Scientist: Which surface of the target, an ANR family transcriptional regulator, does this nanobody cover?

The target sequence: MVIKAKNLQDAEELLHSGISKVELAYDIGSDDFFRLATHWCDRGARITKGHRHFVVQMKSFAIPPNH

The starting nanobody: QVQLVESGGGLVQPGGSLRLSCAASGFGVTFSNFNLIGWFRQAPGQGLEAVAAIIVASGYPYYADSVKGRFTISRDNSKNTLYLQMNSLRAEDTAVYYCAAFGGSLPGRPRAETYWGQGTLVTVSS

Predicted complex (target, then binder):
């Protein structure tokens, strides 16, 4: 499920809350893009360009099935 | 292990040009294994500033506003090398330039990793 963010604050809140796919559904400025992209890619995010906008996708934290 | 090595820095007059290179090496290392690769710089007494990056999945280049139209980021996958072509250089471009690669999925690493080069100095002065 991809959730659309309308600005940087929205994108950061969604990503920090654990939403795994966030579309940057606005014209993100370069400083904001670099700050967001470096932070989340450092944490394993993949960035793609969707239909019109970038999508930041976090890999779900894997918990081994052993119970 | 993983190494990013920058080269091409030097002294240049305002309005001049330089091309920086960043070679990636190490076991299983290629720029294609990363999510974001790019150039960052730090002027004396200043914080680190993003300059340009490539979103690896799409090849899409992204630039800081201060360098748009003057700098071009590119890569050559056959040489495992990232480039920064810097034209119309200005005194404020003086900095140590670092290559960085973010979110690599590498053999023997349990998590995505970020790597930085050691930097190359660019001085723009009369």
């Amino acid at each position: 499920m991809v959730i659309k963010a309308k600005n940087l604050q929205d994108a950061e809140e969604l990503l920090h809350s654990g939403i795994s796919k966030v579309e940057l559904a606005y014209d993100i400025g370069s400083d904001d893009f670099f700050r967001l992209a470096t932070h989340w890619c450092d944490r394993g995010a993949r960035i793609t360009k969707g239909h019109r906008h970038f999508v930041v996708q976090m890999k779900s934290f894997a918990i081994p099935p052993n119970h | 292990q993983v190494q990013l090595v920058e080269s091409g820095g030097g002294l240049v007059q305002p309005g001049g040009s330089l091309r920086l290179s960043c070679a990636a090496s190490g076991f299983g290392v290629t720029f294609s294994n990363f999510n974001l690769i790019g150039w960052f710089r730090q002027a004396p007494g200043q914080g680190l500033e993003a300059v340009a990056a490539i979103i690896v999945a799409s090849g899409y280049p992204y630039y800081a506003d201060s360098v748009k139209g003057r700098f071009t980021i590119s890569r050559d996958n056959s040489k495992n090398t990232l480039y920064l072509q810097m034209n119309s250089l200005r005194a404020e471009d003086t900095a140590v330039y670092y290559c960085a690669a973010f979110g690599g999925s590498l053999p023997g690493r349990p998590r995505a990793e970020t790597y930085w080069g050691q930097g190359t100095l660019v001085t723009v002065s009369s």

Colleague: It covers a helix bearing the target's Phe33, Phe34, Thr38, Cys41 and Asp42, and neighbouring strands bearing Arg46, Ile47 and Phe54. Numbering runs sequentially along each chain, without an antibody scheme. All structures and outcomes here come from computation rather than experiment. Each round is compared with the working design, the best one so far.

Scientist: What does A53W do in CDR2?

Colleague: It underperforms the start by a wide margin in silico. The binder's Ala53 only grazes the target's Phe34, and with tryptophan no reliable complex is predicted. There is probably too little room for so large a ring.

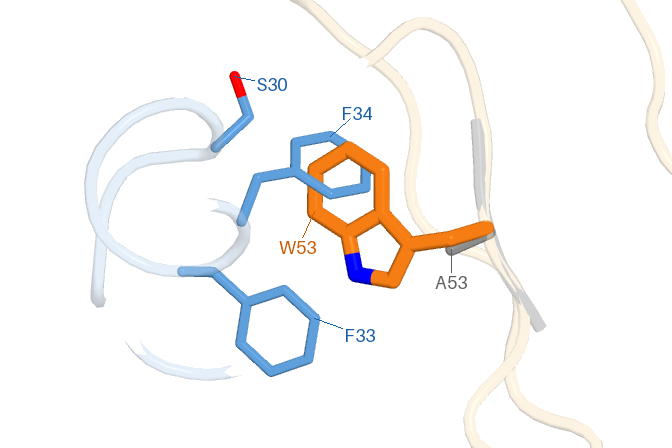
A53W is overlaid on the earlier pose near target Phe33 and Phe34, with the old side chain gray, the new one orange and target residues blue. The close-ups each come from a single predicted structure, whose polar contacts are dashed; only those that persist from model to model count as bonds in the text.

Scientist: And A53D/I55P, both in CDR2?

Colleague: That pair also underperforms badly in silico. The binder's Ile55 rested against the target's Ile47 and Phe54, and the variant cannot be placed with confidence. A charge near target Phe34 or a proline distorting the loop could each be responsible.

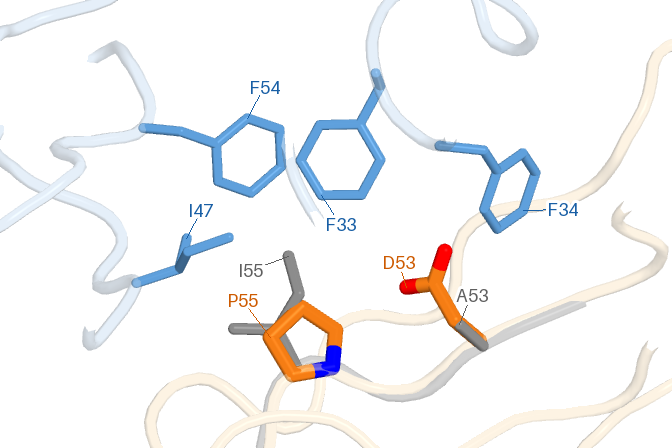
A53D/I55P is laid onto the earlier pose beside target Phe33, Phe34, Ile47 and Phe54.

Scientist: What about Y60G/R111F?

Colleague: In silico it underperforms heavily. The binder's Tyr60, in CDR2, lay against target Phe54, while its Arg111, in CDR3, had no steady partner. No dependable binding mode emerges. Losing the tyrosine ring is a plausible cause, but this round cannot separate the changes.

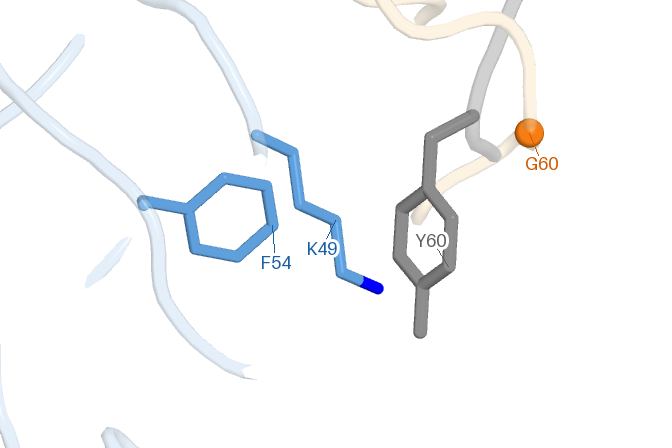
Y60G is shown with target Lys49 and Phe54.

Scientist: How does N35D fare in CDR1?

Colleague: It greatly outperforms the start in silico and becomes the working design. The binder's Asn35 touched target Cys41, Ala45 and Arg46, hydrogen bonding to the Ala45 backbone. Aspartate instead forms salt bridges with target Arg46 and Lys59, and the backbone of binder Gly103 gains a hydrogen bond to that lysine. An acid appears to suit this basic patch.

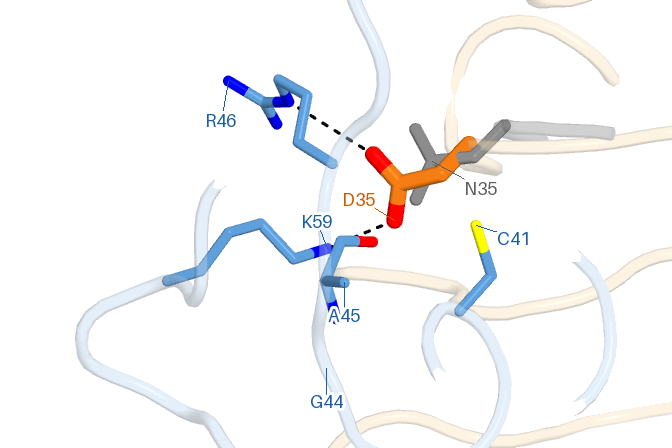
N35D is shown among target Cys41, Ala45, Arg46 and Lys59.

Scientist: What happens with Y62L in CDR2?

Colleague: It underperforms in silico, so tyrosine stays. The binder's Tyr62 spans target Ser30, Phe33, Phe34 and Phe54, whereas leucine reaches only Phe33 and Phe34. Elsewhere, binder Ala53 and Lys68 gain contacts, but binder Tyr60 leaves target Lys49, and binder Asp65 nears the like charge of target Asp31. Leucine seems to fill this aromatic patch less well.

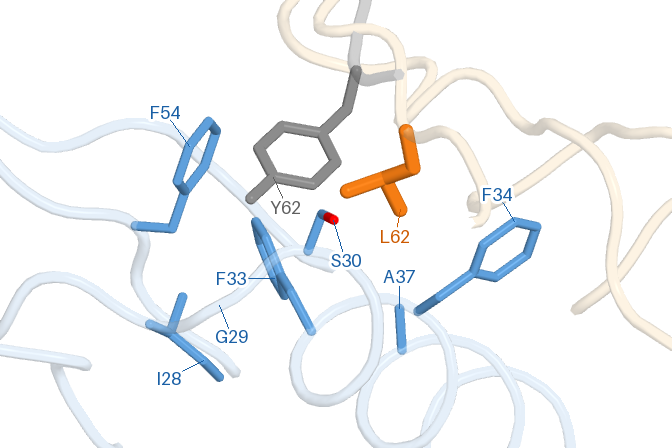
Y62L appears beside target Ser30, Phe33, Phe34 and Phe54.

Scientist: And Y60A?

Colleague: It underperforms severely in silico. In the working design, Tyr60 lies against the target's Lys49 and Phe54, and alanine leaves no trustworthy complex. As a lone change, it suggests that the ring itself provides important packing.

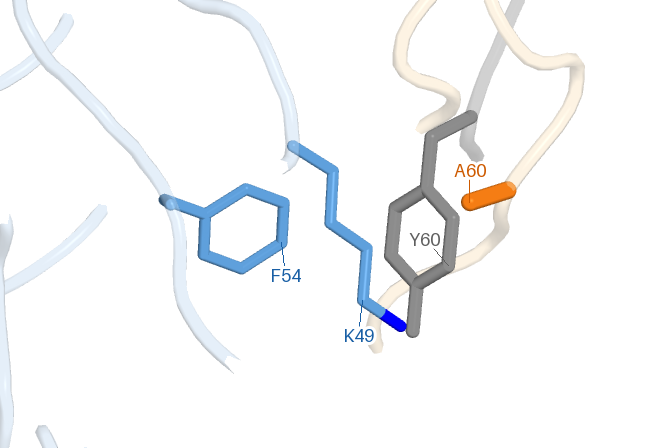
Y60A appears with target Lys49 and Phe54.

Scientist: What does Y62D give?

Colleague: A variant that underperforms by far in silico, with no reliable placement. Aspartate removes the ring covering the target's Phe33, Phe34 and Phe54, and burying a charge there would probably be costly.

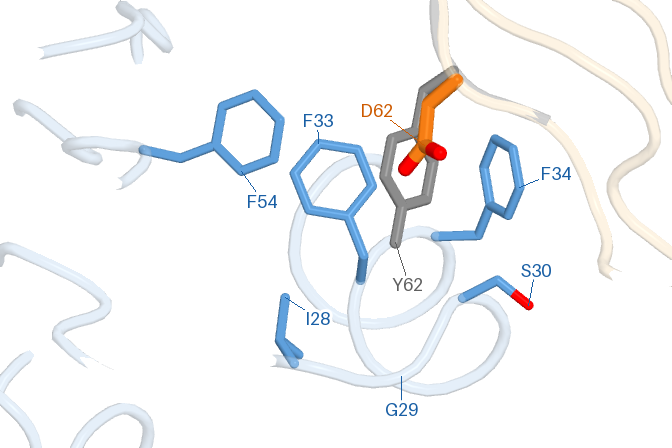
Y62D is superimposed on the earlier pose near target Phe33, Phe34 and Phe54.

Scientist: How about R111I in CDR3?

Colleague: It performs about the same in silico and is not kept. The binder's Arg111 by now touches target Ile63, while isoleucine just brushes target Phe61. That arginine contact apparently contributes little.

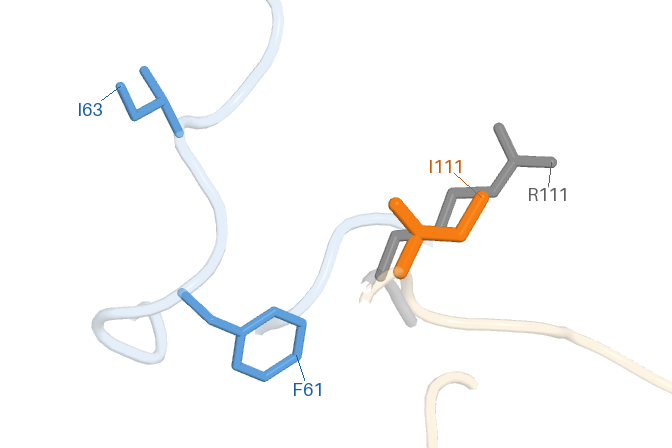
R111I is drawn with target Phe61 and Ile63.

Scientist: What comes of S58D in CDR2?

Colleague: It outperforms the working design in silico and is carried forward with N35D. The binder's Ser58 had no lasting contact. Aspartate settles against target Thr48 and Lys49 and hydrogen bonds to the Lys49 backbone, which may anchor the loop to the strand.

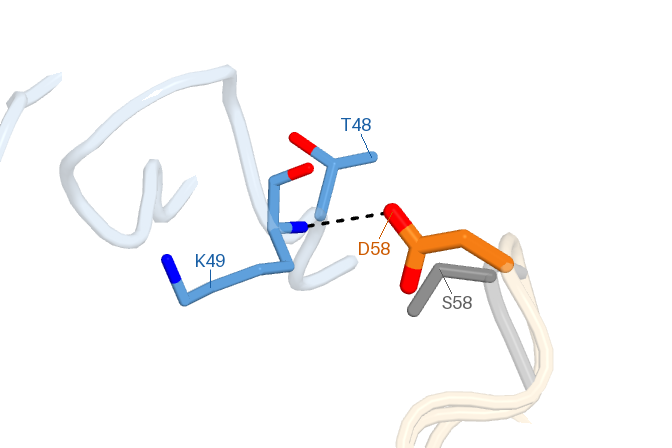
S58D is drawn next to target Thr48 and Lys49.

Scientist: And D35S/D58G?

Colleague: Together they underperform in silico. Binder Ser35 touches target Cys41 and hydrogen bonds to the Ala45 backbone, but the salt bridges are gone, and binder Gly58 lets go of the strand. New contacts from binder Phe102 and Gly103 evidently do not compensate. Either change could account for the drop.

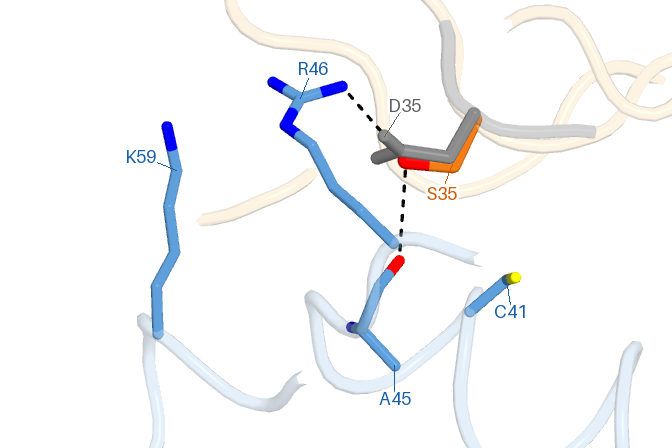
D35S is shown near target Cys41, Ala45, Arg46 and Lys59.

Scientist: How does I55W do?

Colleague: It underperforms sharply in silico. The binder's Ile55 nestles among target Phe33, Ile47 and Phe54, and the tryptophan variant finds no convincing fit. Tryptophan is hydrophobic too, so its bulk is the likely problem.

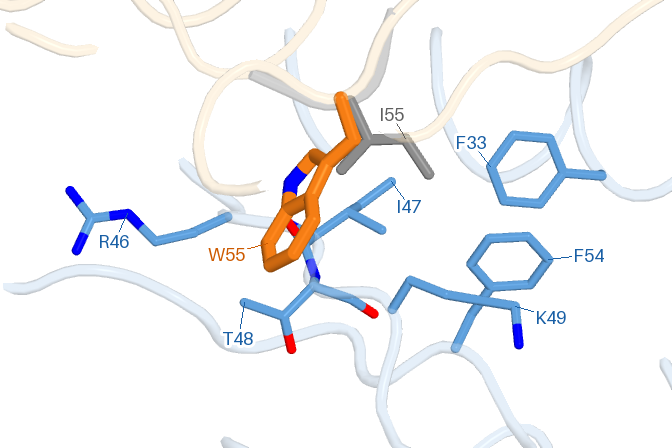
I55W is laid onto the earlier pose among target Phe33, Ile47 and Phe54.

Scientist: What about D58Q/F102H?

Colleague: This round underperforms greatly in silico, leaving the complex uncertain. Binder Asp58 held the target's Lys49 backbone, and binder Phe102, in CDR3, leaned on target Thr38 and Cys41. Glutamine may be too long for the former role, or histidine too polar for the latter.

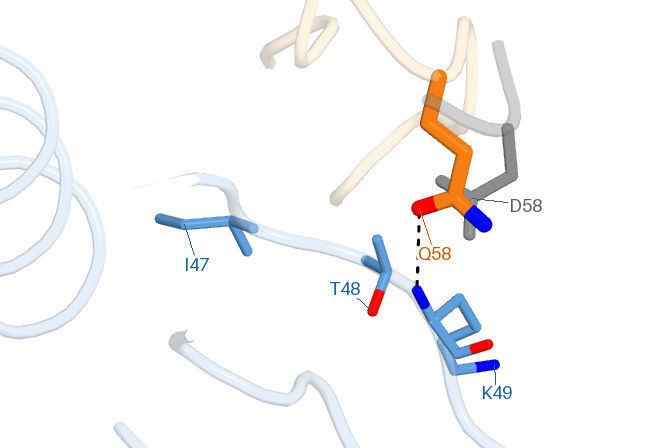
D58Q appears alongside target Ile47, Thr48 and Lys49.

Scientist: And D35K/T114R, in CDR1 and CDR3?

Colleague: The combination underperforms by a long way in silico. Binder Arg114 turns threonine's hydrogen bond with target Asp42 into a salt bridge. However, binder Lys35 keeps only its contact with target Cys41, and binder Asp58 and Phe102 lose some packing. Repulsion from target Arg46 and Lys59 may outweigh the new bridge, though neither change is isolated.

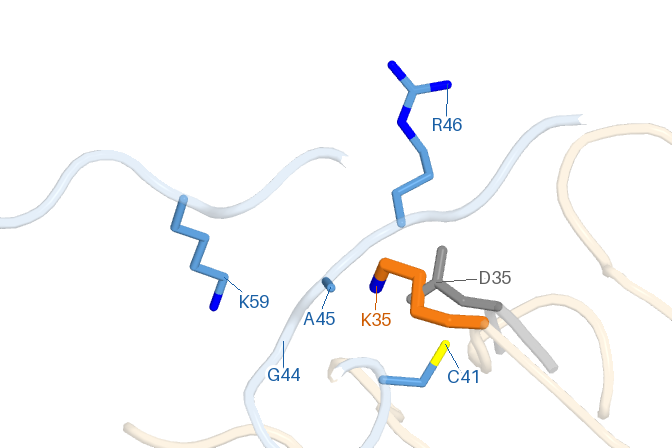
D35K is shown with target Cys41, Arg46 and Lys59.

Scientist: What does D35G do alone?

Colleague: It comes out roughly level in silico, and aspartate stays. Glycine makes no salt bridges and hardly meets the target, but target Arg46 gains hydrogen bonds from binder Ser105 and the backbones of binder Asn33 and Gly103. These may substitute for the acid, so a charge is apparently just one way to satisfy this patch.

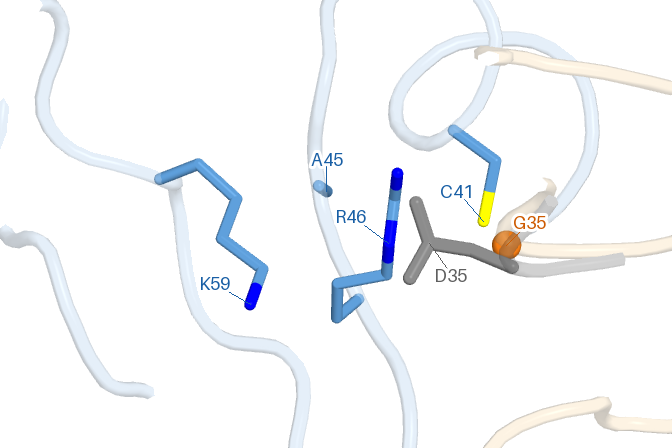
D35G is drawn near target Cys41, Ala45, Arg46 and Lys59.

Scientist: How does I55L/A112P turn out?

Colleague: It outperforms the working design in silico, and both changes are kept. Binder Leu55 retains target Phe33, Ile47 and Phe54 and adds Thr48. In CDR3, Ala112 only skimmed the end of the target helix, whereas proline sits against target Arg43, Gly44 and Phe61. Binder Asp58 loses its packing against target Lys49. A closer fit at either changed site could explain the gain.

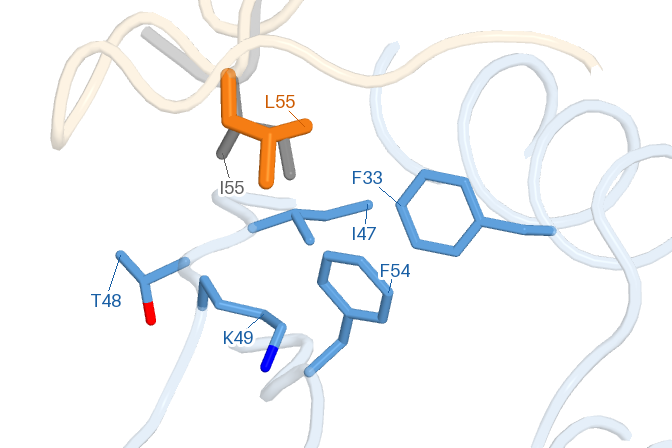
I55L appears among target Phe33, Ile47, Thr48 and Phe54.

Scientist: What about A57Q/F102S?

Colleague: In silico, it underperforms by a large margin. In CDR2, Ala57 touched target Arg46, and glutamine adds a hydrogen bond there and reaches Thr48. But binder Ser102 scarcely meets target Thr38 and Cys41, which phenylalanine covered. Binder Asp35, Leu36 and Pro112 also lose packing, while its Ala53 and Thr114 gain contacts. The missing ring is a plausible but unproven cause.

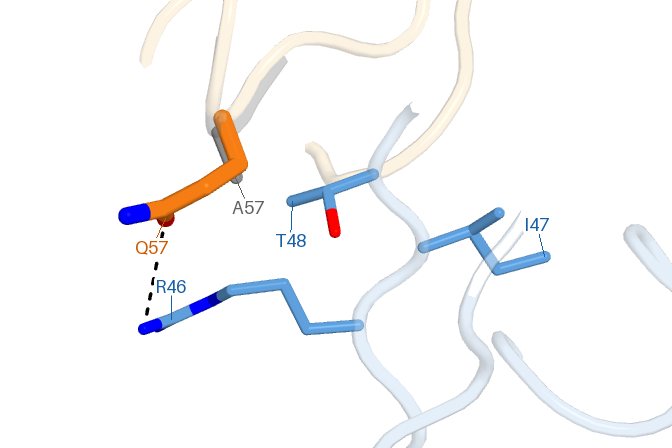
A57Q is shown beside target Arg46, Ile47 and Thr48.

Scientist: And G28T in CDR1?

Colleague: It essentially ties in silico and is not adopted. Neither glycine nor threonine makes a stable contact with the target, which fits the result.

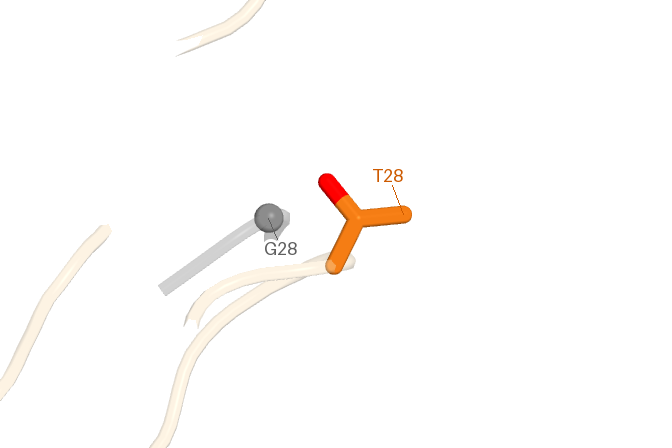
G28T is shown with no target residue near enough to draw.

Scientist: What is the effect of L55E?

Colleague: It underperforms drastically in silico, and no credible complex is predicted. Leucine sat among target Phe33, Ile47, Thr48 and Phe54, a mostly nonpolar site that probably cannot repay a carboxylate for shedding its water.

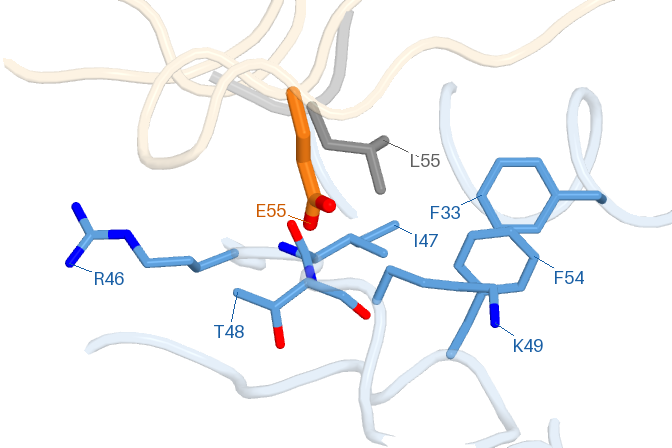
L55E is overlaid on the earlier pose near target Phe33, Ile47 and Phe54.

Scientist: How about Y60Q/Y62Q?

Colleague: The pair strongly underperforms in silico, with no dependable pose. Between them, the binder's tyrosines covered target Ser30, Phe33, Phe34, Lys49 and Phe54. Glutamine can hydrogen bond, but presumably cannot replace those broad, flat rings.

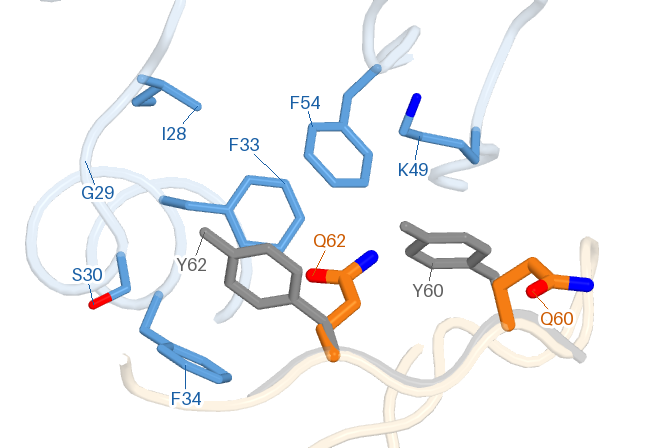
Y60Q/Y62Q is laid onto the earlier pose beside target Phe33, Phe34, Lys49 and Phe54.

Scientist: Which design is best overall?

Colleague: The one carrying N35D/I55L/S58D/A112P. It far outperforms the start in silico, and its interface is predicted with confidence.

Its sequence: QVQLVESGGGLVQPGGSLRLSCAASGFGVTFSNFDLIGWFRQAPGQGLEAVAAILVADGYPYYADSVKGRFTISRDNSKNTLYLQMNSLRAEDTAVYYCAAFGGSLPGRPRPETYWGQGTLVTVSS

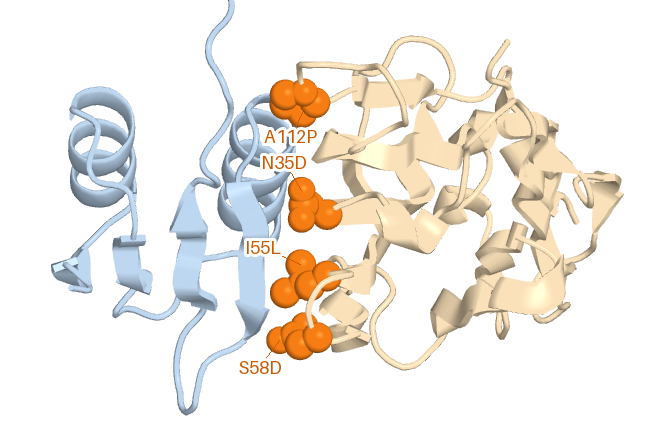
The whole final complex shows the target in pale blue, the binder in pale orange and the side chains that differ from the start as orange spheres.

Scientist: So what does this target want from a binder?

Colleague: The predictions favor a hydrophobic core over the target's Phe33, Phe34, Ile47 and Phe54, built from the binder's aromatic Tyr60 and Tyr62 and a medium aliphatic side chain at 55, with a small alanine at 53. Along the target helix, the best design keeps binder Leu36, Phe40 and Phe102, although the first two are never varied and Phe102 changes only alongside other residues.

Around that core, they favor binder Asp58 at the target's Lys49 backbone, and polar partners for target Arg46, supplied by binder Asp35 or, with glycine there, by nearby loop groups. Binder Pro112 is favored jointly with Leu55, while binder positions 28 and 111 look tolerant.

On the binder, the predictions argue against tryptophan at 53 or 55, acids in the hydrophobic core, stripping the ring from 60 or 62 and, more tentatively, a positive charge at 35.